# A nanobody against a type I restriction enzyme R protein domain

The target is a bacterial protein containing a type I restriction enzyme R protein N-terminal domain. The nanobody's site on it is a helical face bordered by strands and loops.

Target sequence: MTHETLFDPIRKKDVPATPEEHVRQATVRYLLDVVKVPEHLIAVEFPLSSIDVKTADRVDIMVHNFRAGAPLNKPWLLVECKAPGEYTWPVLQQQLNKYLQILTPNYVMLALGDCVRYFELDSVMRRFKKIECLPAFE

Starting nanobody: QLQLVESGGGLVQAGGSMRLSCAASGSIILSEMGWHRQAPGKQRELVAAIWGTKTNYDDSVKGRFTISRDNTKNTVYLQMNSLKVEDTAVYYCARKRFLYSNKLYWGQGTQVTVSS

Modelled complex:
């Protein structure tokens, strides 16, 4: 049995090529090549202990806010990655709700392989609303 | 589950132009997409591929064909200019579900016939 790897350009190392890792790495390439996010703003498997020392949770991909001095808990984008067939909507929503108790991102992206969903924070309504694409990274 | 439906094929005179479309039933944002073709008696061969903004073309079509995509419509296009009789083939839309995956998902194909 061959154990394939993928190169992670953010962490600068080879990682096991699991189905979810394929989605994560495709999403990293999308953020770099299409959305044009600067590499230094992308974090992969970001430890939430950096914000709340009592949790061992990690988020799949986070894009830090580009403004100097921006709070660590208010990123531009939070991404959750799942391989096709490896999630249900209630479980995914539960996982996102847990992260959103700690983070207040401007945008959320669900990278589910052949299904991709985007949400924008409506700070007035204090909820996320679905959008069709991420805005240009500025 | 993701379905690919090609359209736009038909009969065209040599030197003419034609645009093929491939509509996907789900998101193609995280997929490498491509067009392949199969002439009678030949193996299916890659014509063009696109990932993000990066494109790759077979040498026989470079400069004449252009692959593009509209991620909001989940559609891939192949603009074919300066068509030659040897471009006659069934053209198939193809999708790699994940980057570096060897598994391809195919559409049903659309016939392109170039007459002299």
């Amino acid at each position: 049995m061959t154990h394939e790897t993928l190169f992670d350009p953010i962490r600068k190392k080879d990682v096991p090529a699991t189905p979810e890792e394929h989605v994560r790495q495709a999403t990293v390439r999308y953020l770099l090549d299409v959305v044009k996010v600067p590499e230094h703003l992308i974090a992969v498997e970001f430890p939430l202990s950096s914000i709340d020392v009592k949790t061992a949770d990690r988020v799949d991909i986070m894009v830090h806010n580009f403004r100097a001095g921006a709070p660590l808990n208010k990123p531009w984008l939070l991404v959750e990655c799942k391989a096709p067939g490896e999630y249900t909507w209630p479980v995914l929503q539960q996982q996102l709700n847990k992260y959103l108790q700690i983070l207040t991102p401007n945008y959320v992206m669900l990278a589910l392989g052949d299904c991709v969903r985007y949400f924008e924070l409506d700070s007035v309504m204090r909820r996320f609303k679905k959008i069709e694409c991420l805005p240009a990274f500025e | 589950q993701l379905q690919l439906v090609e359209s736009g094929g038909g009969l065209v005179q040599a030197g003419g132009s034609m645009r093929l479309s491939c509509a996907a039933s789900g998101s193609i944002i995280l997929s490498e997409m491509g067009w392949h073709r199969q002439a009678p008696g030949k193996q299916r061969e890659l014509v063009a591929a696109i990932w993000g903004t990066k494109t790759n073309y077979d040498d026989s079509v470079k400069g004449r064909f252009t692959i593009s995509r509209d991620n909001t419509k989940n559609t891939v296009y192949l603009q074919m200019n300066s068509l030659k009789v040897e471009d006659t083939a069934v053209y198939y839309c193809a999708r790699k579900r994940f980057l570096y995956s060897n598994k391809l998902y195919w559409g049903q194909g659309t016939q392109v016939t170039v007459s002299s």

All structures and binding effects described here are computed, and none has been measured. Residues are numbered sequentially along each chain, not by an antibody scheme. Each mutation is made in the working design, the best so far, beginning with the starting nanobody.

## The CDR1 and CDR3 loops

Q: What does S27→R in CDR1 do?

A: Predicted binding is weaker, so serine stays. S27 packs against target C115 and forms a backbone-to-backbone hydrogen bond with target D114. The arginine design cannot be placed reliably, so contacts offer no explanation, though a long side chain may fit poorly where the backbones meet.

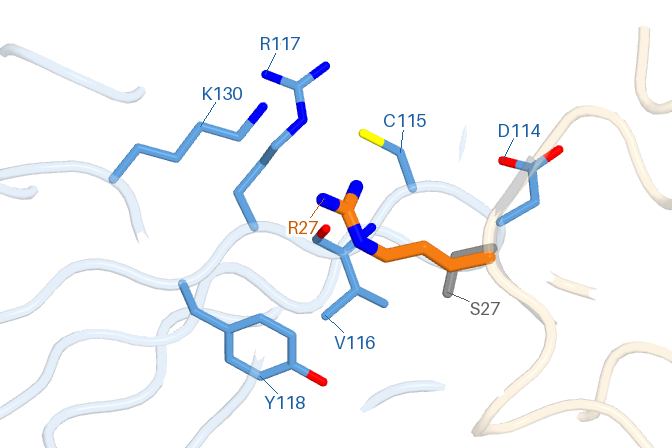
S27→R overlaid on the earlier pose near target D114 and C115, with the old side chain gray, the new one orange and target residues blue. Here and below, any dashes link polar atoms that lie close in one sampled model; some don't hold up in repeat predictions, and the text doesn't count them.

Q: How does F98→Y in CDR3 compare with the start?

A: It strengthens predicted binding and becomes the working design. Both rings touch target H22, V23 and G113, but tyrosine trades P84 for A26. The added hydroxyl may shift the ring toward the helix while preserving its aromatic packing.

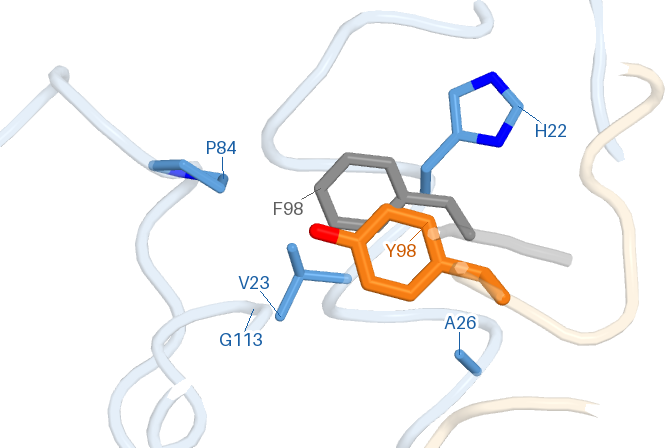
F98→Y with target H22, V23, A26, P84 and G113.

Q: What follows from I29→V in CDR1?

A: Predicted binding is stronger, and valine is carried forward. Isoleucine touches target Y30 and Y118, whereas valine retains just Y30. The contacts do not explain the gain, but the shorter branched side chain may fit more easily.

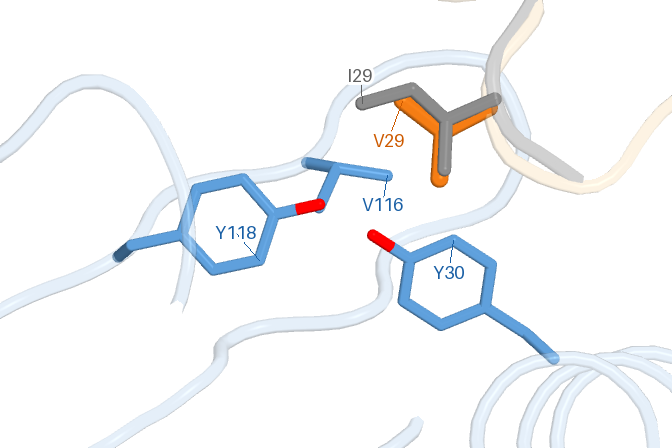
I29→V with target Y30, V116 and Y118.

## The CDR2 side

Q: How does the design fare with W51→F in CDR2?

A: It has stronger predicted binding and replaces the working design. Tryptophan lies against target R29 and Y30 and hydrogen-bonds to D33, while phenylalanine keeps only R29. Binder L30, Y98 and L99 gain contacts with target A111, P19 and A26, respectively, although binder L2, R95 and R97 lose theirs with target D114. The smaller ring may let the loops settle better against the helix.

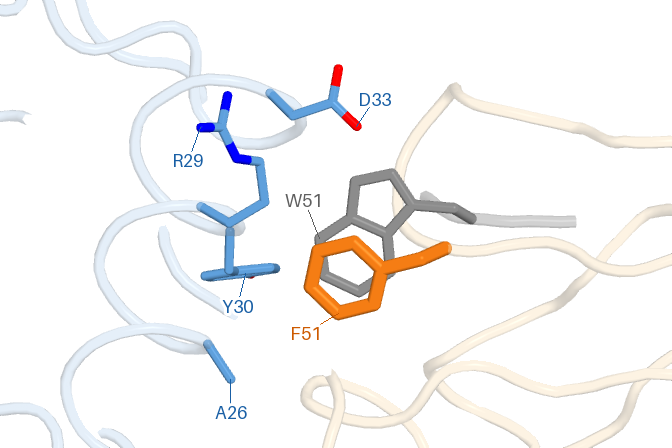
W51→F with target A26, R29, Y30 and D33.

Q: What is the effect of T53→G in the same loop?

A: Predicted binding becomes much weaker, and threonine is retained. T53 hydrogen-bonds to target D33, including through the backbone, whereas glycine only grazes D33 and V34. Binder L30, L99 and Y100 also lose some packing. Removing the hydroxyl and loosening the loop may both contribute.

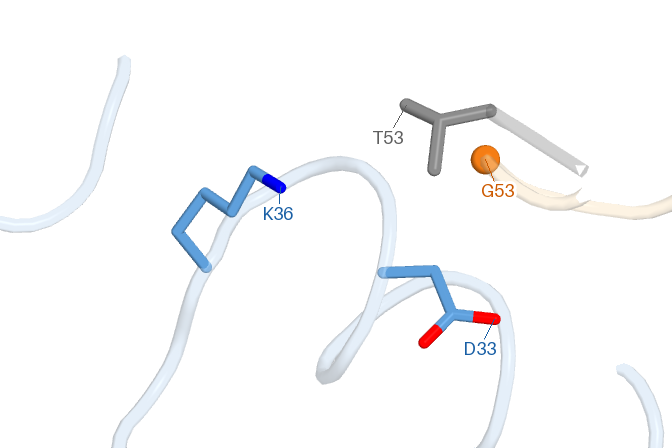
T53→G with target D33 and K36.

## Along the helical face

Q: What happens with L30→N in CDR1?

A: The result is far weaker predicted binding, so leucine remains. L30 nestles among target A26, T27, Y30, A111 and V116, while the asparagine design has no dependable pose. Burying a polar amide in this largely nonpolar pocket is probably costly.

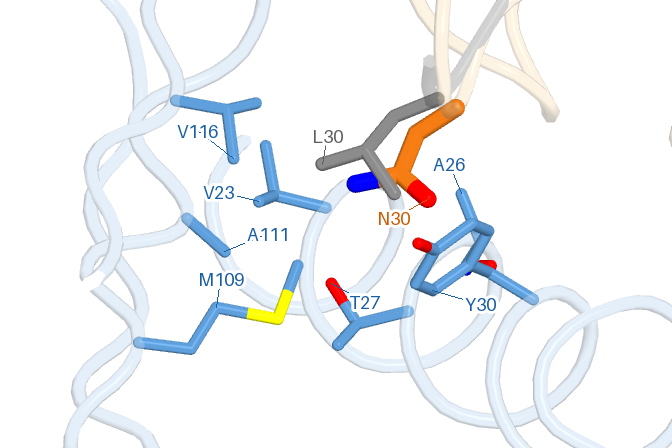
L30→N overlaid on the earlier pose, with target A26, T27, Y30, A111 and V116.

Q: And L30→F at the same position?

A: Predicted binding is again far weaker than for the working design, which stands. Leucine's packing gives way to an uncertain binding arrangement. Because phenylalanine is also hydrophobic, the pocket appears to select for size and shape too.

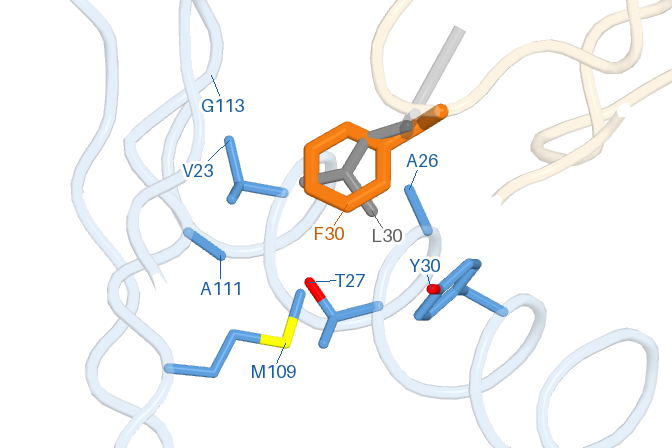
L30→F with target V23, A26, T27, Y30 and A111.

Q: What does G52→F in CDR2 change?

A: It greatly weakens predicted binding and is dropped. Glycine merely brushes target D33 and V34. Phenylalanine packs against target R29, Y30 and V34, but the nanobody shifts, and its Y98 and Y100 lose target P19 and Q25, respectively. The ring seems to make room by disturbing the wider fit.

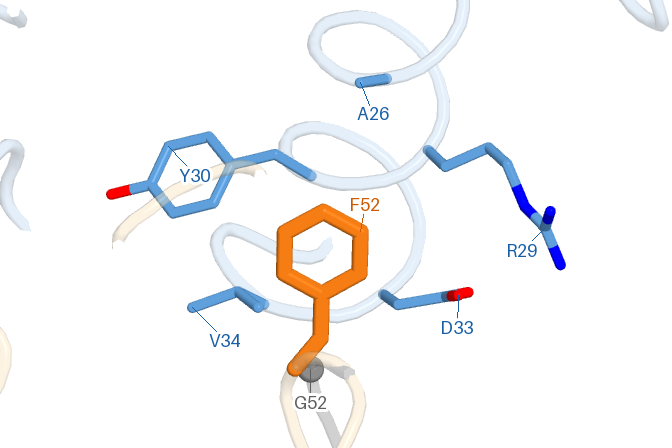
G52→F with target R29, Y30, D33 and V34.

Q: How does Y98→R in CDR3 turn out?

A: Predicted binding is much weaker, so tyrosine stays. In the current working design, Y98 rests on target P19 and H22. Arginine touches the same residues, although binder Y100 loses target Q25. These contacts explain little, but a flexible, charged chain may be a poor substitute for an aromatic ring.

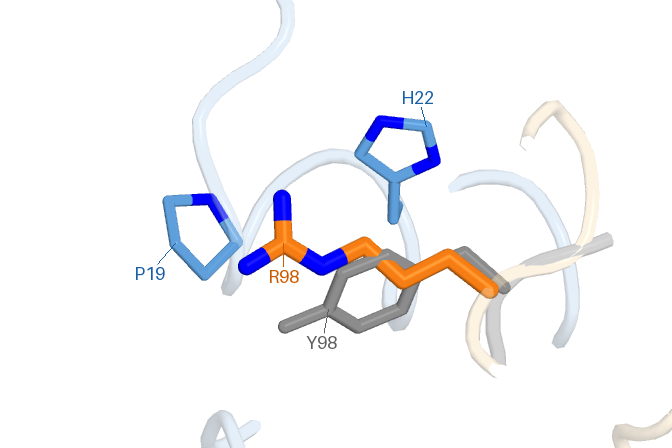
Y98→R with target P19 and H22.

Q: What about Y98→S?

A: This design also shows much weaker predicted binding and is set aside. Serine touches target H22 and hydrogen-bonds to it, but lacks tyrosine's contact with P19. The new bond apparently cannot replace the ring's broad surface.

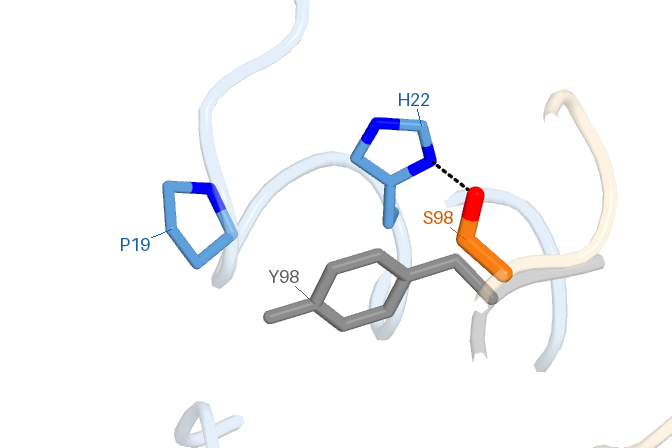
Y98→S with target P19 and H22.

## Around the edges of the site

Q: What does N102→K in CDR3 do?

A: Predicted binding strengthens, and lysine joins the working design. Asparagine has no consistent partner, whereas lysine forms a salt bridge with target E4. Binder R95 and R97 regain their salt bridges to target D114, though binder L30 loses target Y30 and A111. Better charge pairing plausibly outweighs that lost packing.

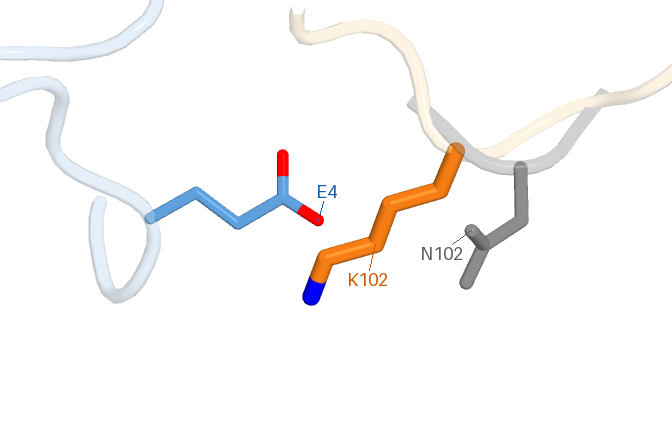
N102→K with target E4.

Q: How does K54→W in CDR2 compare?

A: Its predicted binding is far weaker, and lysine is kept. K54 packs against target D33 and forms a salt bridge with it, despite the nearby positive charge of target R29. Tryptophan finds no lasting contact, and binder R95 loses its bridge to target D114. The missing charge pairs probably account for much of the decline.

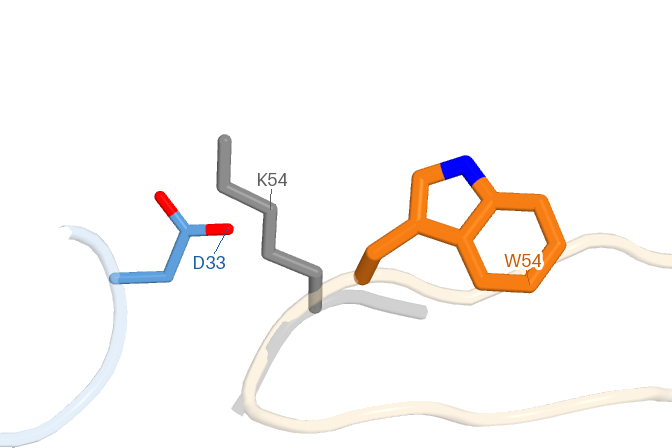
K54→W with target D33.

## Across the target helix

Q: What is the outcome of L99→S in CDR3?

A: Predicted binding weakens, leaving the working design unchanged. Leucine lies against target A26 and R29, while serine scarcely reaches R29, and packing rearranges around binder L30 and F51. Leucine likely suits the alanine methyl group and the hydrocarbon stretch of arginine better.

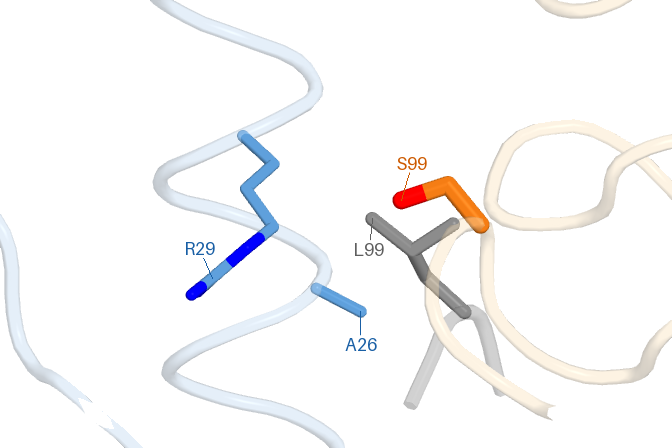
L99→S with target A26 and R29.

Q: What follows from F51→Q in CDR2?

A: Much weaker predicted binding follows, so phenylalanine stays. The ring now packs against target R29 and Y30, whereas glutamine only skims R29 and D33. Binder T53 gains a backbone hydrogen bond to target D33, but binder K54 loses its salt bridge there. Taken with the tryptophan result, this suggests a preference for a compact aromatic ring.

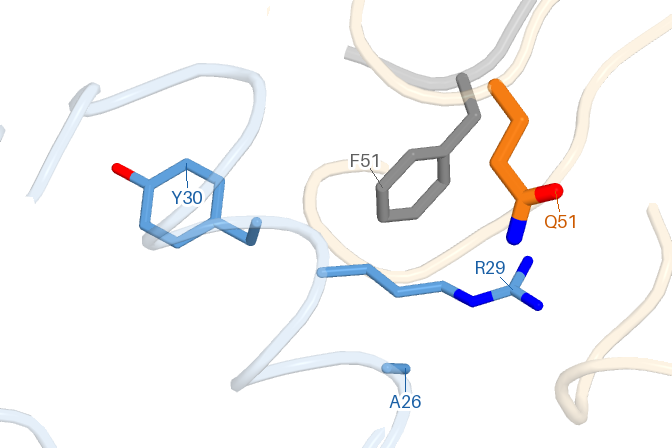
F51→Q with target A26, R29 and Y30.

Q: How does the design respond to L30→S in CDR1?

A: Predicted binding is far weaker, and leucine is retained. L30 here touches target A26, T27 and V116, while the serine design yields no trustworthy pose. Serine is probably too small and polar for the pocket.

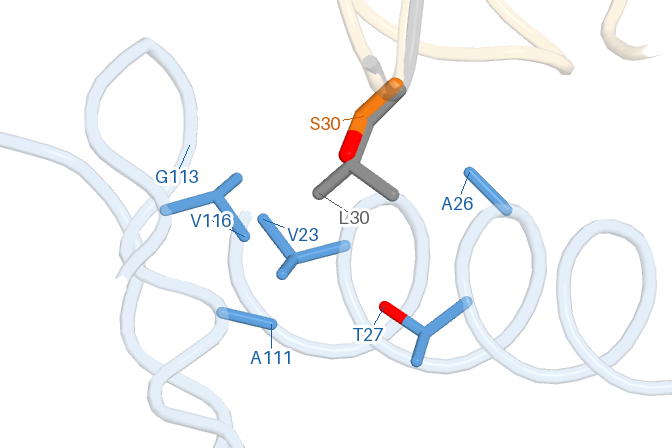
L30→S overlaid on the earlier pose, with target A26, T27, A111 and V116.

## The whole interface

The best design overall carries I29→V + W51→F + F98→Y + N102→K. Its predicted binding is far stronger than the start's, and its interface is modelled with confidence.

Final nanobody: QLQLVESGGGLVQAGGSMRLSCAASGSIVLSEMGWHRQAPGKQRELVAAIFGTKTNYDDSVKGRFTISRDNTKNTVYLQMNSLKVEDTAVYYCARKRYLYSKKLYWGQGTQVTVSS

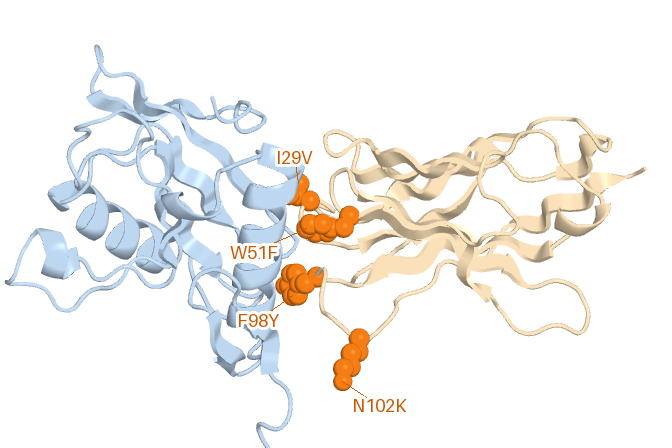
The final complex, with the target pale blue, the binder pale orange and side chains that differ from the start as orange spheres.

The predictions favor closely fitted packing along the target helix. On the binder, that means leucine at 30 in the pocket by target A26, T27 and V116, valine at 29 against target Y30, and phenylalanine at 51 against target R29 and Y30. In CDR3, they favor tyrosine at 98 beside target H22 and leucine at 99 over target A26 and R29.

Around this packing, they favor positive side chains facing acidic ones: binder K54 with target D33, binder K102 with target E4, and binder R95 and R97, neither varied here, with target D114. Serine is preferred to arginine at binder position 27, and threonine to glycine at 53. The predictions argue against aromatic bulk at binder positions 30, 52 and 54, and against replacing the packing residues at 30, 51, 98 and 99 with small polar or flexible hydrophilic side chains.